Designing a minibinder for a Megalocytivirus CARD protein

The target is a CARD domain-containing protein from Megalocytivirus. The site in question is a mostly helical surface on which nonpolar side chains lie among charged ones, and the binder is a helical miniprotein of 93 residues.

Target sequence: MCSAFSDYESVLRALRMSFLTEFADRHTLMLLMDGLVDVRMLMPDMMVAIKCDTNIRNWARKLIDNACRQGNKVSKVFMILSRSLQPTCAVSVKYASMITQ

Starting binder sequence: DEEEEEDEEDEEILEALESIRKQLDKAQDIILDLKSGSSKAKKLFKKFHKIFDKFDKVLDKIKSSSSSSKIKAMIRRLKSMMKVLRLLMKAQA

This is the structural model for those sequences.
């Protein structure tokens, strides 16, 4: 039995502040939300509610907290999508290092 | 009535699109449950890419033959879902 699977939820929680600082682009956050909705990991009603907030940093807060709250699978998808959108951010770099180990 | 005939044809198309969506939901569950880098995962992902290629062709045919905005919107959502699923498979290969 291999016990080496990663804990994406815990890693994502640890990188929360870096995500808020680095993922501050409205267009990029919209693409992230679209991806999560497309795979049913973000409810469309929640996406609408998030987009009503005028503070883009609150979009990022709600998205990362929602992903962590949903568990390891959603946290993994969150990290994968983040990497596809901004490969240089801490979340993306950490995900890349996790899959090479 | 021409309008009623189009609505019934549209309903059949929407049911076919819903069938594709359900198959994509099943594929998503498998993609997320498989261990990254396993030979089982690589073999299944090759199969899913081929199935998604077939779905893309079917969706393109429906899109080109339909004027319904509802059908076109659903096709866009299904293609977008497949794009994300392909990304997930690549990330876990």
């Amino acid at each position: 039995m291999c016990s080496a699977f990663s804990d994406y939820e815990s890693v994502l929680r640890a990188l929360r502040m870096s995500f808020l600082t680095e993922f501050a682009d409205r267009h990029t956050l919209m693409l992230l939300m679209d991806g999560l909705v497309d795979v049913r990991m973000l409810m469309p009603d929640m996406m609408v509610a998030i987009k009503c907030d005028t503070n883009i940093r609150n979009w990022a807060r709600k998205l990362i907290d929602n992903a962590c709250r949903q568990g390891n699978k959603v946290s993994k998808v969150f990290m994968i999508l983040s990497r596809s959108l901004q490969p240089t951010c801490a979340v993306s770099v950490k995900y890349a290092s996790m899959i090479t180990q | 009535d021409e309008e009623e005939e189009e609505d019934e044809e549209d309903e059949e198309i929407l049911e076919a699109l819903e069938s594709i969506r359900k198959q994509l939901d099943k594929a998503q569950d498998i993609i997320l449950d498989l261990k990254s880098g396993s030979s089982k995962a690589k073999k299944l992902f090759k199969k899913f890419h081929k199935i998604f290629d077939k779905f893309d062709k079917v969706l393109d045919k429906i899109k080109s033959s339909s004027s319904s905005s509802k059908i076109k919107a659903m096709i866009r959502r299904l293609k977008s879902m497949m794009k994300v699923l392909r990304l997930l498979m690549k990330a876990q290969a």

All structures here are predicted, and every outcome comes from comparing computed interfaces, with nothing measured.

The starting binder meets the target mainly through its first and third helices. On the first, Asp25 and Asp33 form salt bridges with the target's Arg40 and Lys73, while Gln28 and Leu32 lie against the target's Val39 and Val77, respectively. The third helix runs past the target's Asp38, Val39, Val77, Ile80 and Ser84, and ends near the target's Lys76. Every substitution is made in the binder, and each trial is compared with the working design, the best one up to that point.

1. What does S80N do in the third helix? It is predicted to make the binder hold more tightly. The binder's Ser80 donates a hydrogen bond to the target's Asp38, whereas the longer Asn80 only brushes that residue in this model. Trading a hydrogen bond for a faint contact is no obvious gain, so the contacts leave the improvement unexplained. S80N enters the working design.

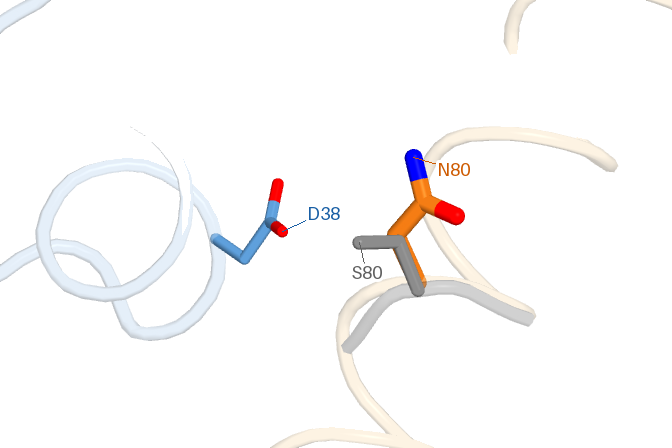
S80N beside the target's Asp38, with the old side chain in gray, the new one in orange and target residues in blue. Throughout, dashed lines are the polar contacts of just the one model drawn; the text follows the consensus of the predictions, so the two can differ.

2. How does A91V fare near the end of the same helix? The substitution is predicted to be neutral. The binder's Ala91 rests against the target's Ile80, and the branched valine keeps that contact while also reaching the target's Tyr95. Elsewhere, the binder's Leu32 gains contacts with the target's Lys73 and Lys76, and its Ser36 meets the target's Ile99. There seems to be room for a slightly larger nonpolar group, but the added contacts bring no clear benefit, and Ala91 stays.

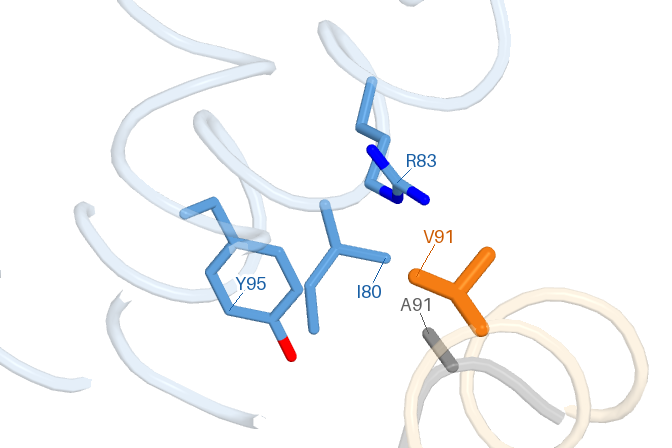
A91V with the target's Ile80, Arg83 and Tyr95.

3. What happens when L88N and Q92K are made together? The pair is predicted to destabilize the complex severely. In the working design, Leu88 covers the target's Val77 and Ile80, and Gln92 hydrogen-bonds to the target's Lys76. The variant cannot be placed reliably on the target, so its contacts are unknown. Asparagine would put a polar amide on a nonpolar patch, and lysine would bring a positive charge up to another. Either could be responsible, and neither is kept.

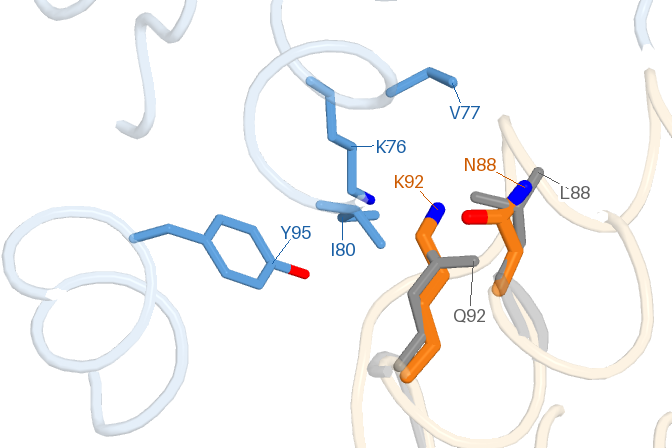
L88N and Q92K, laid onto the earlier design's pose, with the target's Lys76, Val77, Ile80 and Tyr95.

4. What comes of M81Y with L88W? This variant is predicted to bind far more weakly. Beforehand, the binder's Met81 just grazes the target's Asp38, and Leu88 sits on the target's Val77 and Ile80. With the two aromatic residues, no dependable binding arrangement emerges. Tryptophan is largely nonpolar, but its broad, rigid ring may not fit where leucine does, and the tyrosine could add crowding of its own. Both are dropped.

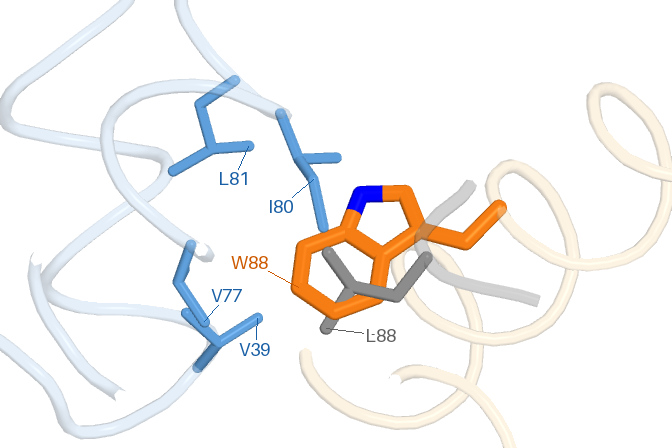
L88W with the target's Val39, Val77, Ile80 and Leu81.

5. What is the effect of F52K in the second helix? It is predicted to be strongly deleterious. Neither phenylalanine nor lysine at this binder position keeps up any contact with the target, so the interface offers no direct explanation. One plausible inference is that Phe52 helps hold the binder's helices together, and that a charged side chain there disturbs the scaffold presenting the binding surface. Phe52 is retained.

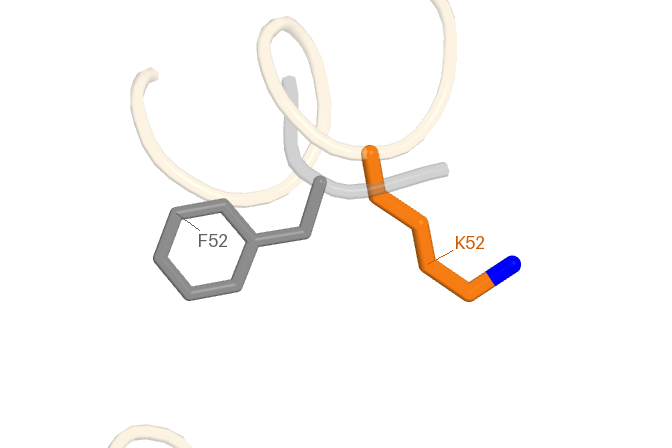
F52K, with no target residue close enough to be drawn.

6. How does the complex respond to L32T and L88R? Together they are predicted to destabilize it greatly. The two binder leucines approach the target's Val77 from different helices, with Leu88 also covering the target's Ile80. The variant's position on the target is too uncertain to read contacts from. Threonine is shorter and more polar than leucine, and arginine is long and charged, so the pair probably strips the patch of its nonpolar cover. Their separate effects are unknown, and both leucines stay.

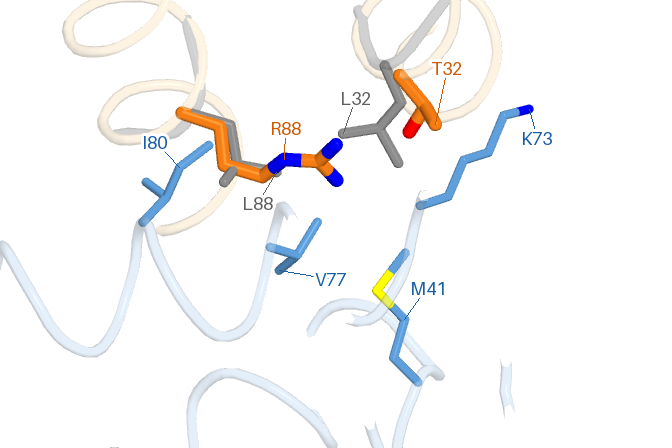
L32T and L88R, laid onto the earlier design's pose, with the target's Met41, Lys73, Val77 and Ile80.

7. What about the neighboring substitutions L32F and D33S? Much weaker binding is predicted. In the working design, Leu32 touches the target's Val77 and Asp33 pairs with the target's Lys73, but the variant settles into no trustworthy pose. Serine cannot supply the negative charge for a salt bridge, and phenylalanine may be too bulky for the space. The trial cannot separate those possibilities, and the working design is unchanged.

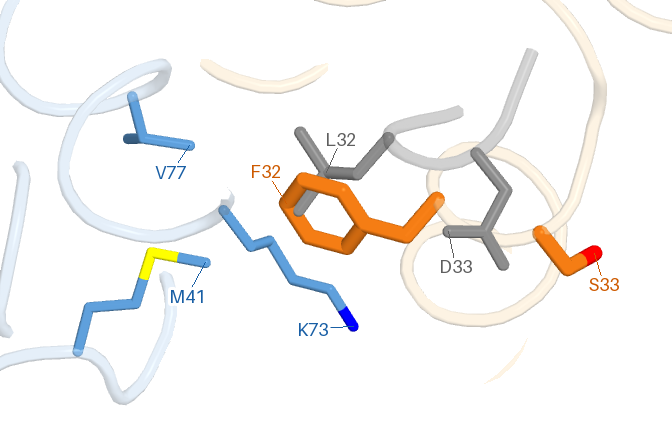
L32F and D33S with the target's Met41, Lys73 and Val77.

8. What follows from I75V in the third helix? Predicted binding is essentially unchanged. Neither side chain makes lasting contact with the target, although the binder's Arg21 now leans on the target's Arg40 and its Met81 sits closer to the target's Asp38. Valine keeps the branched, nonpolar character of isoleucine with one carbon fewer, which may be why the binder tolerates it. With no clear gain, Ile75 remains.

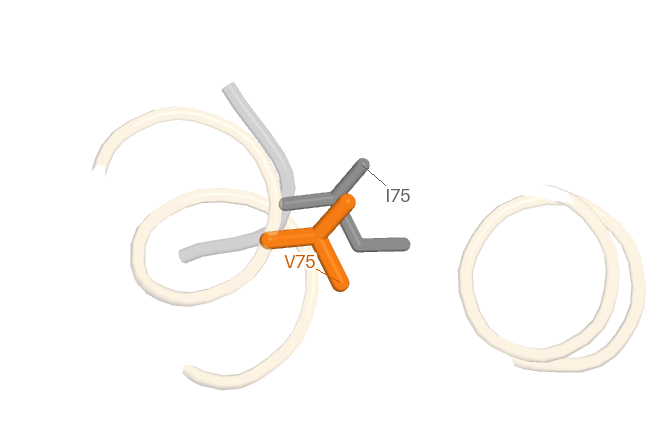
I75V, with no target residue near enough to be shown.

9. What do R21Q and Q28L do together in the first helix? The resulting binder is predicted to bind far more tightly. Its Arg21 had placed a positive charge near the target's Arg40, and the neutral Gln21 now rests against that residue. Its Gln28 had touched the target's Val39 and hydrogen-bonded to that residue's backbone, while Leu28 instead lies against the target's Met41. Farther along, the binder's Asp29 gains a salt bridge with the target's Lys73, and Leu32 gains contact with that lysine and a backbone hydrogen bond to the target's Lys76.

Relief of charge repulsion and a good nonpolar match with methionine are both plausible causes, and the helix may seat better as a whole. Neither substitution is tested alone, so the credit is shared, and both join S80N in the working design.

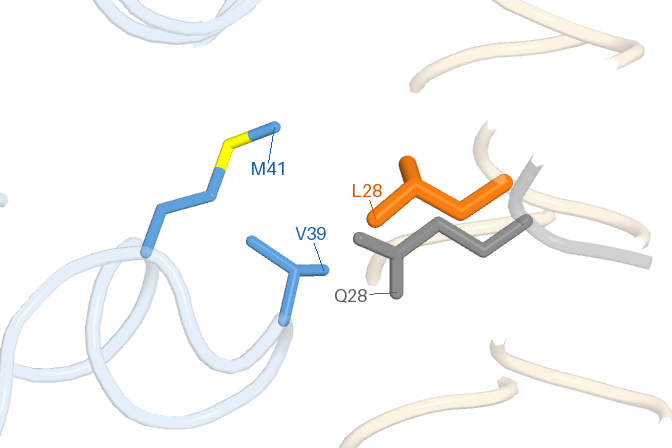
Q28L with the target's Val39 and Met41.

10. What happens if that new leucine is changed by L28F? The substitution is predicted to be highly deleterious. Where Leu28 touches the target's Met41, the phenylalanine ring spreads across the target's Val39, Met41 and Val77. Meanwhile, the binder's Met81 loses its contact with the target's Arg40. The ring may wedge the surfaces out of their preferred fit, a reminder that touching more of the target need not help. Leu28 is kept.

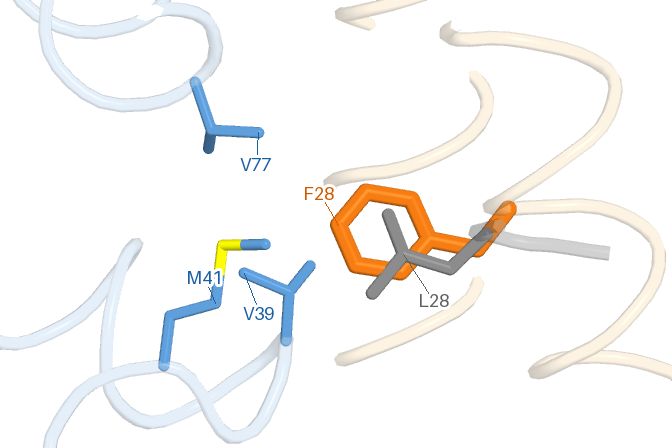
L28F with the target's Val39, Met41 and Val77.

11. How do L85K and Q92K fare as a pair? They are predicted to destabilize the complex sharply. The binder's Leu85 lies at the edge of the target's Val39, and Gln92 hydrogen-bonds to the target's Lys76. With the lysines in place, the model finds no convincing way to dock the binder. Added positive charge probably suits a site bearing lysines and arginines poorly, though losing Leu85 could also unsettle the binder's own packing. As in trial 3, Q92K has a companion and cannot take the blame alone. Neither substitution is carried forward.

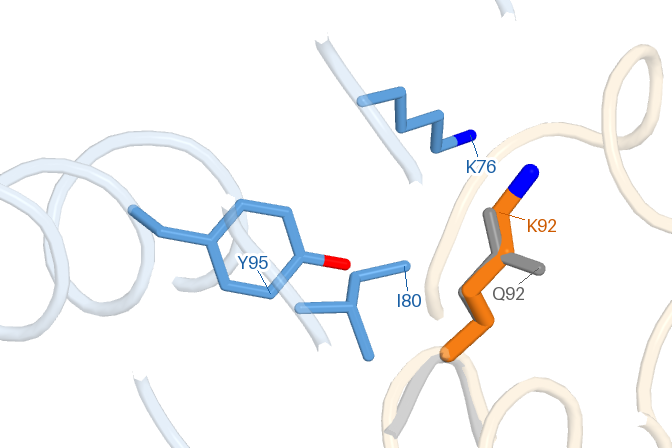
Q92K, laid onto the earlier design's pose, with the target's Lys76, Ile80 and Tyr95.

12. What does L88M do on its own? The binder is predicted to bind more weakly. Methionine touches the target's Val77 and Ile80 just as leucine does, but the salt bridge between the binder's Asp33 and the target's Lys73 disappears. The unbranched, more flexible side chain may fill the space less snugly and let the binder shift. A need for leucine's shape as well as its nonpolar character would also fit the earlier pairs containing asparagine, tryptophan or arginine here. Leu88 stays.

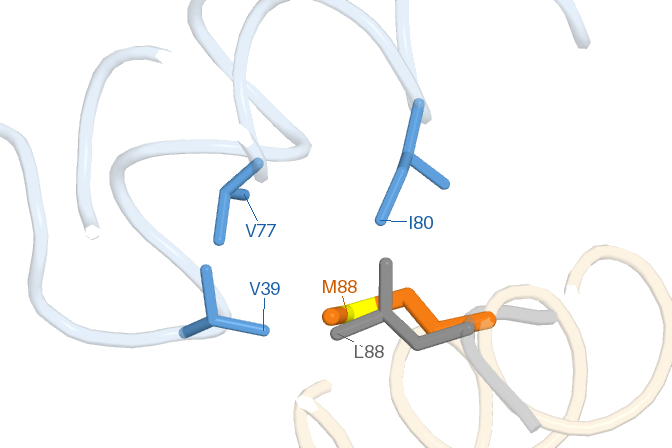
L88M with the target's Val39, Val77 and Ile80.

13. What is the result of combining D25L and D33N? The combination is predicted to be deleterious. The binder's Asp25 and Asp33 form salt bridges with the target's Arg40 and Lys73, respectively. Leu25 only skims the arginine, and Asn33 has no persistent partner on the target. The binder's Gln21 switches from resting against Arg40 to hydrogen-bonding with it, which apparently does not compensate. The lost charge pairing is the likely cost, though the share of each bridge is unknown. Both aspartates are retained.

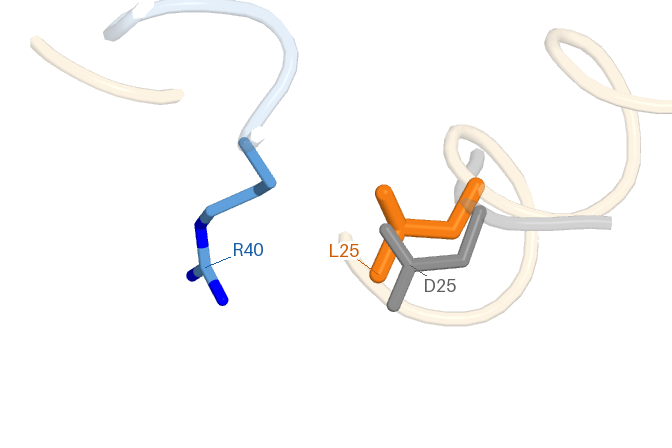
D25L with the target's Arg40.

14. How does the design respond to L32K with Q92E? It is predicted to bind much more weakly. The binder's Leu32 nestles against the target's Lys73 and Val77 and makes a backbone hydrogen bond to the target's Lys76, which Gln92 also hydrogen-bonds. No reliable complex is modelled for the variant. Glutamate could in principle pair with Lys76, but lysine at position 32 would put positive charge beside the target's lysines and over a nonpolar valine. That makes L32K the likelier cause on chemical grounds, without isolating it. Both are set aside.

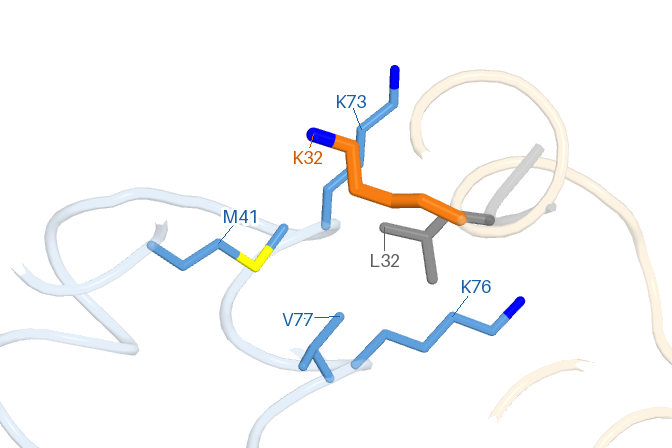
L32K, laid onto the earlier design's pose, with the target's Met41, Lys73, Lys76 and Val77.

15. What does K83N do in the third helix? It is predicted to leave the stability of the complex about where it was. Neither the binder's lysine nor the asparagine replacing it engages the target consistently. The position probably faces solvent, where either polar side chain would be comfortable and the lost positive charge would matter little. The working design keeps Lys83.

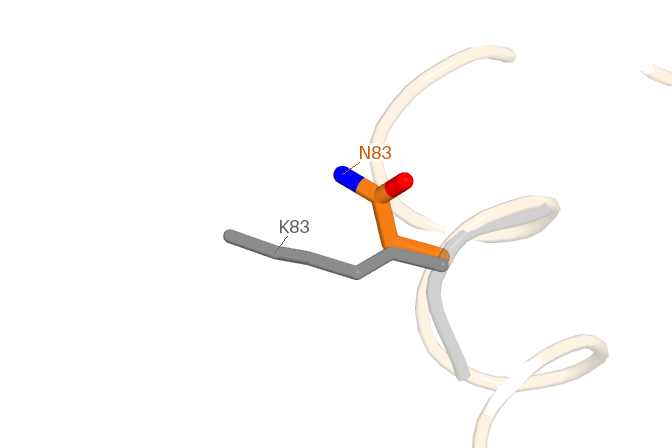
K83N, with no target residue within drawing distance.

16. What happens with L32K and L88F together? The pair is predicted to be severely deleterious. The binder's Leu32 ordinarily lies against the target's Lys73 and Val77, and Leu88 against the target's Val77 and Ile80, but the variant has no well-defined pose. A charge arrives on one side of the nonpolar patch and a larger ring on the other. This agrees with the earlier signs that the patch favors leucine-sized nonpolar groups, though the effects are again entangled. Neither is adopted.

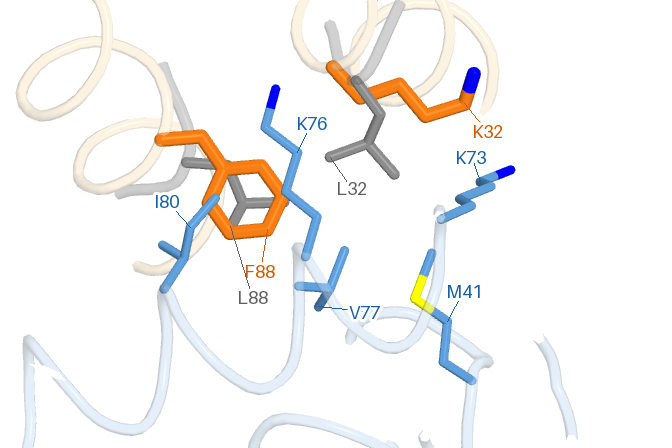
L32K and L88F with the target's Met41, Lys73, Lys76, Val77 and Ile80.

17. What comes of L32E with L34P? These substitutions are predicted to destabilize the complex greatly. The binder's Glu32 keeps leucine's contact with the target's Lys73 and the backbone hydrogen bond to the target's Lys76. It also lies against Lys76, but no longer touches the target's Val77. In the adjoining binder loop, Leu34 had lightly touched Lys76 and Pro34 does not hold that contact, while the binder's Asp33 loses its salt bridge with Lys73. Even a charge complementary to the lysines may be a poor exchange for covering Val77, and proline may distort the backbone next to Asp33. Both are discarded.

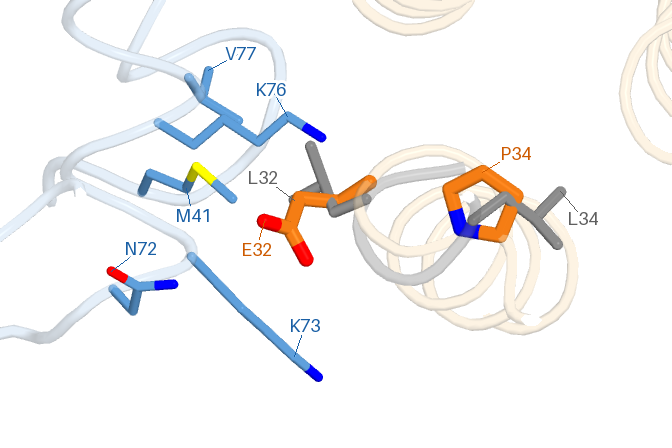
L32E and L34P with the target's Met41, Asn72, Lys73, Lys76 and Val77.

The best design overall is the one reached in trial 9, carrying R21Q, Q28L and S80N. It is predicted to bind far more tightly than the starting binder, and its interface is modelled with confidence.

Final binder sequence: DEEEEEDEEDEEILEALESIQKQLDKALDIILDLKSGSSKAKKLFKKFHKIFDKFDKVLDKIKSSSSSSKIKAMIRRLKNMMKVLRLLMKAQA

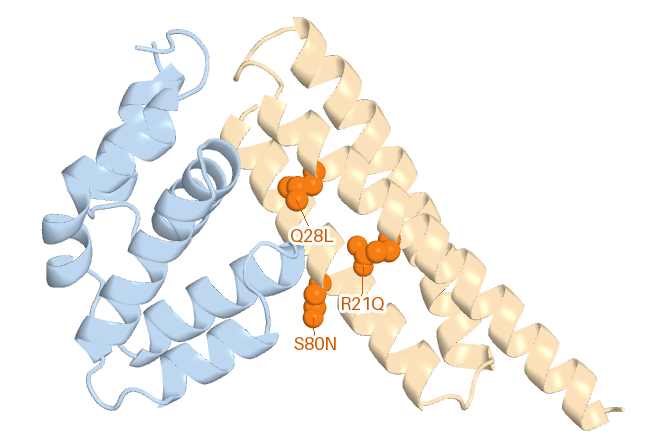
The whole final complex, with the target in pale blue, the binder in pale orange and the side chains that differ from the start as orange spheres.

What, then, does this target want from a binder? The predictions favor a center of medium-sized nonpolar side chains: Leu28 against the target's Met41, Leu32 against its Val77, and Leu88 across its Val77 and Ile80. The evidence is most direct at binder positions 28 and 88, where phenylalanine and methionine, respectively, each weaken predicted binding on their own. Position 32 is only ever changed alongside another, but every such variant fares much worse.

Around that center, the predictions favor acidic or neutral polar partners for the target's basic residues. The binder's Asp25 and Gln21 face the target's Arg40, Asp29 and Asp33 pair with its Lys73, and Gln92 hydrogen-bonds to its Lys76. Asparagine is preferred to serine at binder position 80, for reasons the contacts do not reveal, and in the final model it rests against the target's Asp38. The binder's Met81 and Val84 cover the target's Asp38 and Val39, while Leu87 and Ser36 meet the target's Ser84 and Ile99, respectively.

The predictions argue against aromatic rings or polar and charged groups in place of the central leucines, against positive charge near the target's Arg40, Lys73 and Lys76, and against removing the salt-bridging aspartates. They also favor keeping the binder's Phe52, which seems to matter without touching the target.